# A nanobody meets an intein splicing region

Our target was the intein N-terminal splicing region from Chryseobacterium, possibly just one domain of it.

The target sequence: MRRTLPLLALLFFISLSTQVFGQSLVIETLDSYNKMGMTEFQNEVKKMNFKLSDKTQSADFVLNEYEHPTYKFKLSKFEYIKDKSQNRIEFEFNNLHDYKKYMEALQRGGYKETEKGKTITKEPYVDYYKGKQHIRMVLPKENQSAPYSILVFK

The starting nanobody: QVQLVESGGGLVQAGGSLRLSCTASGRISRLRAMAWFRQAPGKEREFLATVYWSSGSTYYMDSVKGRFTISRDKGKNTVYLQMDSLKPEDTAVYYCTAFRSAEPDFAYWGQGTQVTVSS

Co-folded model of the target and the binder:
Amino acid sequence: MRRTLPLLALLFFISLSTQVFGQSLVIETLDSYNKMGMTEFQNEVKKMNFKLSDKTQSADFVLNEYEHPTYKFKLSKFEYIKDKSQNRIEFEFNNLHDYKKYMEALQRGGYKETEKGKTITKEPYVDYYKGKQHIRMVLPKENQSAPYSILVFK
Amino acid sequence: QVQLVESGGGLVQAGGSLRLSCTASGRISRLRAMAWFRQAPGKEREFLATVYWSSGSTYYMDSVKGRFTISRDKGKNTVYLQMDSLKPEDTAVYYCTAFRSAEPDFAYWGQGTQVTVSS
């Protein structure tokens, strides 16, 4: 009976690996990335197999961009030097399942829809607020299945 | 800094064709998308078509669907707009745009190229 512990540990590792493999980043994780410095952020996203694709720095902002080599998801951290209200994490993904998980999380988290609109390229978006916490969900265009983007503002 | 350079504009008779090109120069490691817009005199800028850079998926506004084709060459950092069955109403300055974000704060715009379609 006590010799079955290795099997349970194996099942735990398989379950964890499966969740990481097929799962998008949760809102709380994306929000935590806003609160990190760039070095810590890089260490965290490397654990999820994201690869640095570009670093851009100017007098006005710092932008670090990461891409998952398998799924082609894009994860970016935007930091403005002066007007920090636009600091955000932006995560681009490609499937309805992860979108529905974000929508469920927004509802359970007590976020309220505040505005709808379209980007200049006609992607629909919806804004959500919980107190000062702002999230924008950008959806695929009409008759498109992808991409989705979630913007988590600092 | 990123610059977008359009080419291929000009004068064409109605029913004719043109191919626009737009090459991104400078340092672009990964784009979200490239797009074409146009602006006719006295009108607001109009979105026409997008190509998503990684997937190659395309989207067209109804005004150009079936007549215009957007495509990309990732190796050359170039987007194309093949314009067929041109109409006088297509007369405009055509702009290419490159996006790194879903927000316009990281959109790069070309200078534009004139397309004139005579009747």

Residues are numbered sequentially along each chain, without an antibody numbering scheme. Every structure and binding effect here was predicted by computation, and none was measured.

Let's begin with the site, which was mostly strands and loops. The target offered an acidic patch at D54, E65 and E67, a hydrophobic cluster of F61, L63, F78 and Y80, and the basic residues R88 and R136. The nanobody's CDR3 lay across these features, with CDR1 beside the acidic patch. Its CDR2 and framework met the target loops around T121 and K141.

Each design was made from, and compared with, the current lead, meaning the best so far. Mutations always refer to the nanobody.

## CDR3 and the edge of CDR1

We begin with S101Y in CDR3, which was predicted to bind far worse than the starting nanobody. The serine had rested against target F78 while hydrogen-bonding to R88 and E90. With tyrosine, no reliable complex emerged, perhaps because the ring could not fit that small polar space.

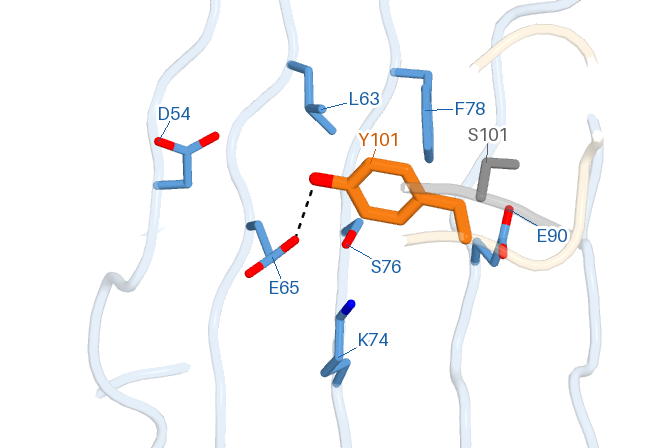
S101Y near target F78 and E90, with the old side chain in gray, the new one in orange and target residues in blue. In every panel, a dashed line is a polar contact in that particular model; the text follows the consensus of the predictions, so the two can differ.

Pairing R30K in CDR1 with F106W in CDR3 gave a far poorer predicted binder. Binder R30 had formed a salt bridge with target E67, and binder F106 had sat against the hydrophobic cluster. Tryptophan may have been too bulky, but the binding mode was uncertain, and this design alone could not separate the mutations.

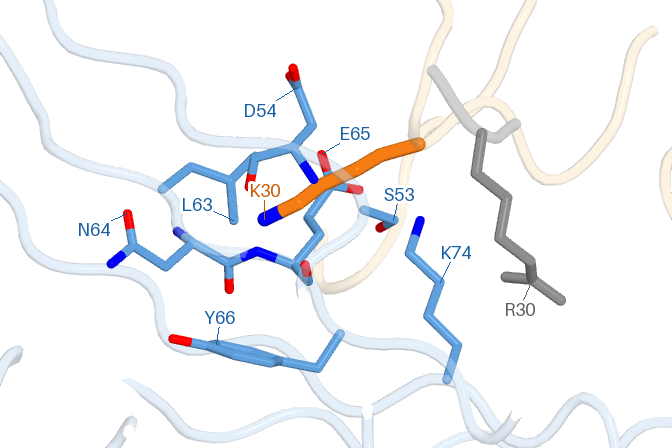
R30K near target S53, D54 and E65, with the variant superimposed on the earlier design's pose.

R30K alone was expected to reduce affinity, though less severely. Lysine kept the salt bridge to target E67 and added contact with S53, so the contacts did not explain the decline. The milder outcome suggested that F106W had added to the pair's loss.

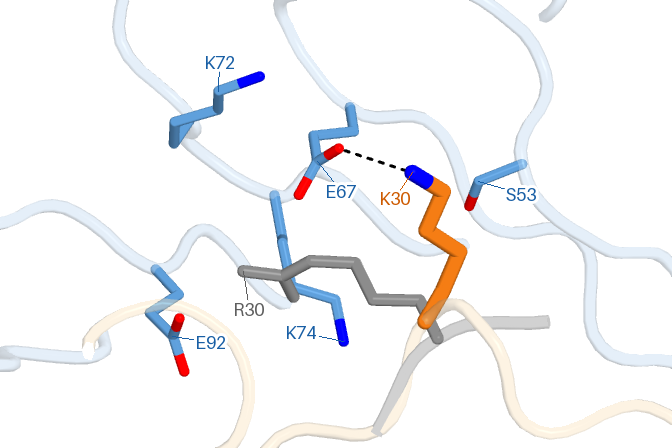
R30K beside target S53, E67 and K74.

Back in CDR3, D105W had a strongly negative predicted effect. The aspartate had made a hydrogen bond to target Y80 and a salt bridge to R88. A large, neutral indole cannot replace that charge pairing, which may be why this nanobody could not be placed with confidence.

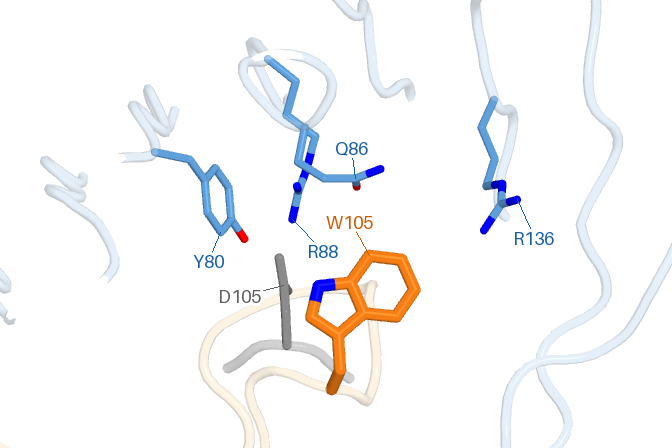
D105W among target Y80, Q86 and R88.

The combination of E103D and D105V was far inferior by the score. Binder E103 had lain along target R88 and L151 to reach a salt bridge with R136. Aspartate shortened that reach, while valine removed the charge at binder position 105. Either could have mattered, and there was no dependable pose to inspect.

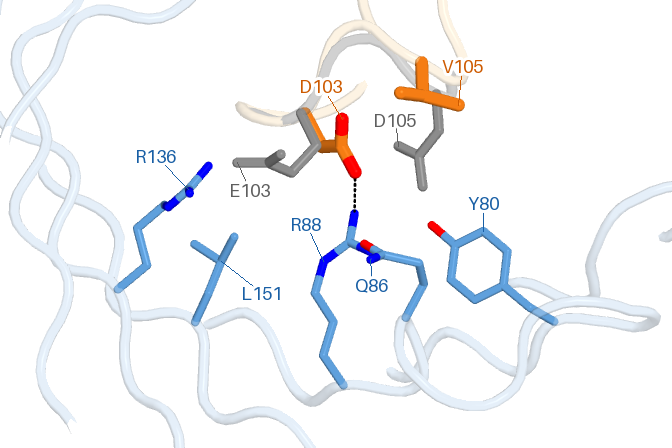
E103D and D105V with target Y80, R88, R136 and L151.

What about D105Q? It too was predicted to bind far worse. Glutamine only grazed target Y80, Q86 and R88, losing the hydrogen bond and salt bridge, while binder F106 traded contact with target L63 for R88. Every replacement at 105 had removed the carboxylate, suggesting that polarity without charge was insufficient. The starting nanobody remained the current lead.

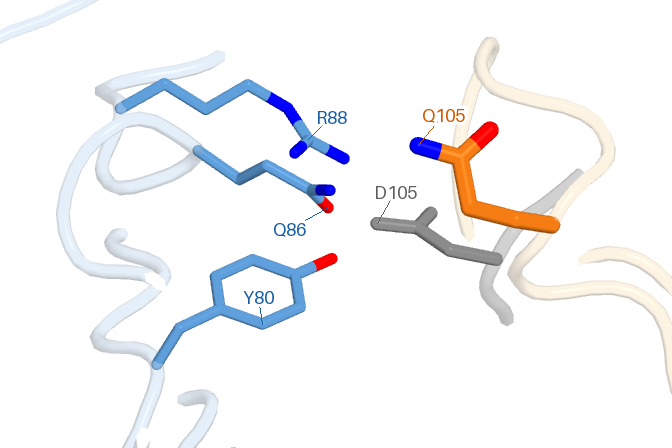
D105Q facing target Y80, Q86 and R88.

## CDR1 and its charged surroundings

R30T was predicted to bind better, and it became the current lead. Threonine gave up the salt bridge to target E67 and settled against S53. Exposed salt bridges often contribute little, because water competes for the charges and long side chains lose freedom on binding. A compact polar residue may have cost less here than arginine or lysine.

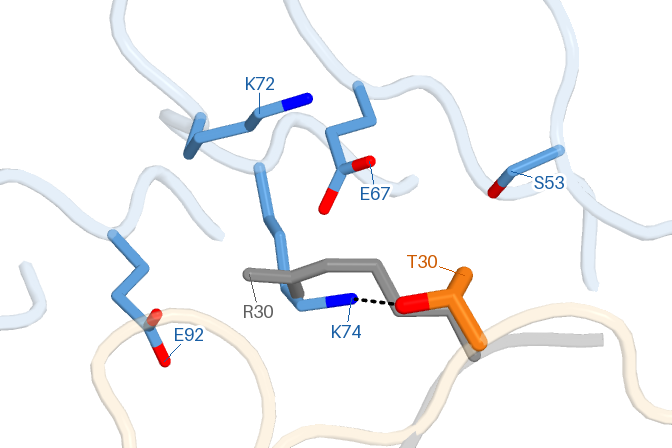
R30T near target S53, E67 and K74.

Adding A33E was expected to enhance affinity further. Alanine had made no consistent target contact, whereas glutamate lay against target T121, hydrogen-bonded to it and formed a salt bridge with K141. Binder Y52 also gained packing against target K141, while binder F37 lost touch with target T121. The gains apparently outweighed the nearby negative charge of target E123. The current lead now carried R30T and A33E.

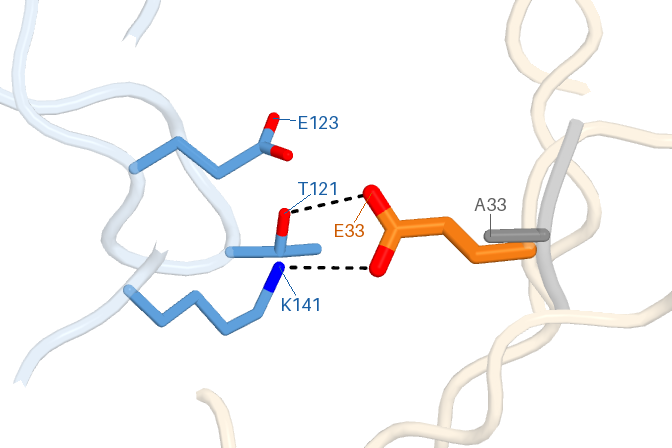
A33E with target T121, E123 and K141.

## CDR2 and the K141 loop

Moving to CDR2, Y59I produced a much poorer predicted binder. Isoleucine retained tyrosine's contact with target K141 and also touched Q144. However, binder T58 lost its backbone hydrogen bond to target Q144, and binder R27 and T30 stopped packing against target D54. Such scattered losses suggested a shift in how the nanobody sat.

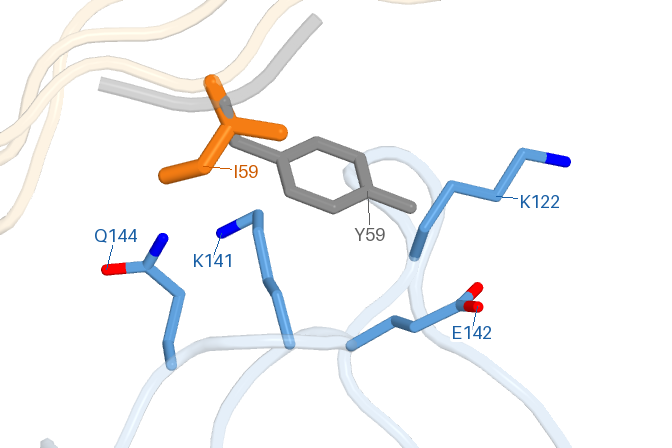
Y59I beside target K122, K141 and Q144.

For T50Y, the predicted effect was strongly negative. Threonine had been tucked against target K141, and the tyrosine variant had no trustworthy bound arrangement. With binder E33, Y52 and Y59 already around that lysine, another ring may have overcrowded it.

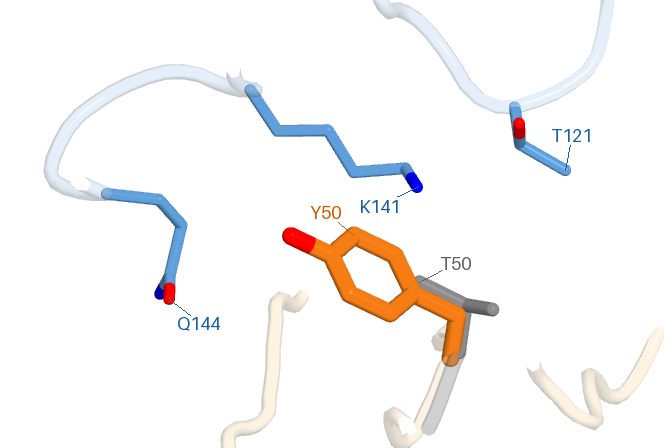
T50Y near target T121, K141 and Q144.

## Across the acidic patch and the target loops

R100G, in CDR3, was predicted to bind far worse. Arginine had formed salt bridges with target D54 and E65 and a hydrogen bond with T56. Glycine offers none of these and makes a loop more flexible, which plausibly explains why no convincing pose remained.

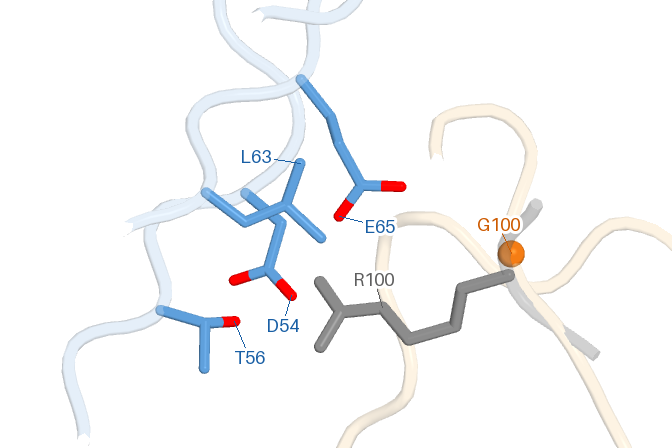
R100G with target D54, T56 and E65, the variant overlaid on the earlier design's pose.

In CDR2, Y52I was expected to reduce affinity sharply. Tyrosine had hydrogen-bonded to target E123 and K141 while leaning on K141 and P147. Isoleucine, shorter and without a hydroxyl, merely brushed that loop. Across the interface, binder D105 also lost its bonds to target Y80 and R88, so the cost was probably more than local.

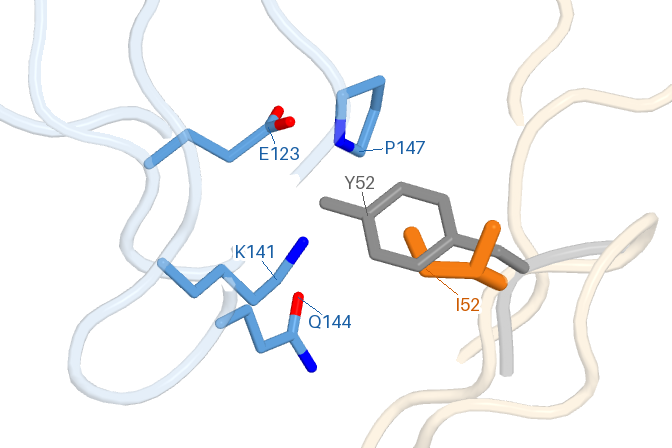
Y52I among target E123, K141, Q144 and P147.

Returning to CDR1, T30S left predicted binding essentially unchanged. Serine exchanged threonine's contacts with target S53 and D54 for packing and a hydrogen bond with E65. Binder S29 also gained a hydrogen bond to the backbone of target S53. Either small hydroxyl residue seemed acceptable, and the current lead kept threonine.

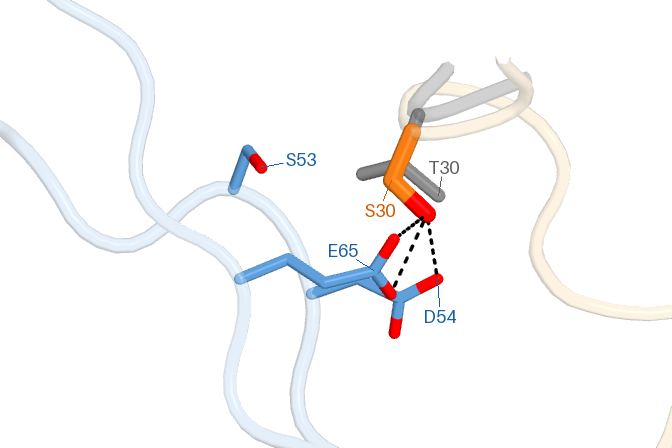
T30S beside target S53, D54 and E65.

Y59K was far inferior to the current lead by the score. Lysine still touched target K141, but binder E103 lost contact with target L151, and binder D105 lost its bonds to target Y80 and R88. A positive charge near target K122 and K141 may have been unwelcome. Since neutral isoleucine had also fared badly, losing the tyrosine ring was the simpler shared explanation.

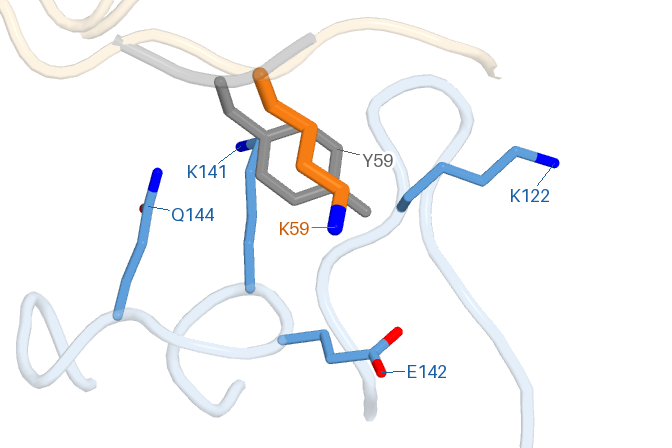
Y59K near target K122, K141 and E142.

## CDR3 against the strands

Together, A102P and F106A gave a better predicted binder, and both were kept. Proline preserved alanine's contact with target V138 but, having no backbone NH, lost the hydrogen bond to E90. Alanine at 106 still touched target F61 and F78 while letting go of L63 and Y80. Binder R100 now rested against target L63, and binder S101 lost its hydrogen bond to target R88.

These contacts did not readily explain the gain. Proline might have stiffened the loop in a useful shape, or alanine might have relieved crowding, but neither mutation was tested alone.

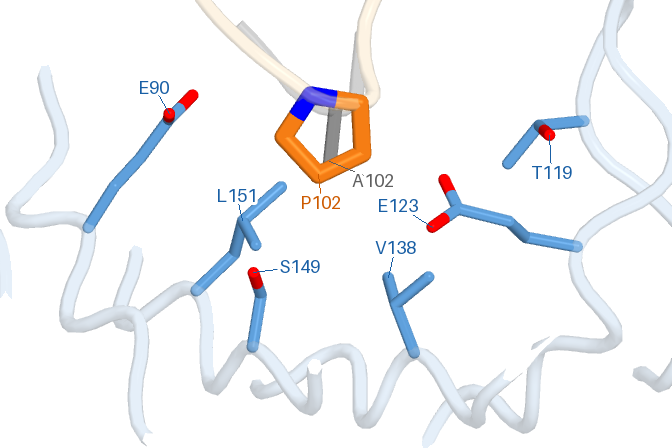
A102P with target E90, V138 and L151.

## The whole interface

The best design overall carried R30T, A33E, A102P and F106A. It was predicted to bind far better than the starting nanobody, with a confidently modelled interface.

Its sequence: QVQLVESGGGLVQAGGSLRLSCTASGRISTLREMAWFRQAPGKEREFLATVYWSSGSTYYMDSVKGRFTISRDKGKNTVYLQMDSLKPEDTAVYYCTAFRSPEPDAAYWGQGTQVTVSS

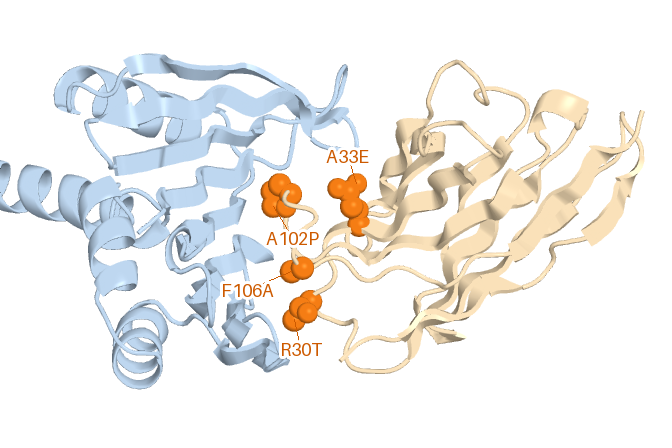
The final complex, with the target in pale blue, the nanobody in pale orange and side chains that differ from the start as orange spheres.

So what did this target want from a binder? In CDR3, the predictions favored complementary charges and a close fit: R100 toward the target's acidic patch, a small polar S101 beside target E90, and D105 against target Y80 and R88. Binder E103 paired with target R136, though its individual importance was not isolated. Proline at 102 and alanine at 106 were favored as a pair.

Around target K141, the predictions favored an acidic binder residue at 33, a compact one at 50, and tyrosines at 52 and 59. At binder position 30, they preferred a small hydroxyl side chain to a long positive one. Framework residues F37, F47, M61 and W109 covered the target loop from I120 to K122, but were never varied.

By these predictions, the things to avoid were bulky rings at binder positions 50 and 101, probably tryptophan at 106, removing the charge at 100 or 105, and giving up either of those CDR2 tyrosines.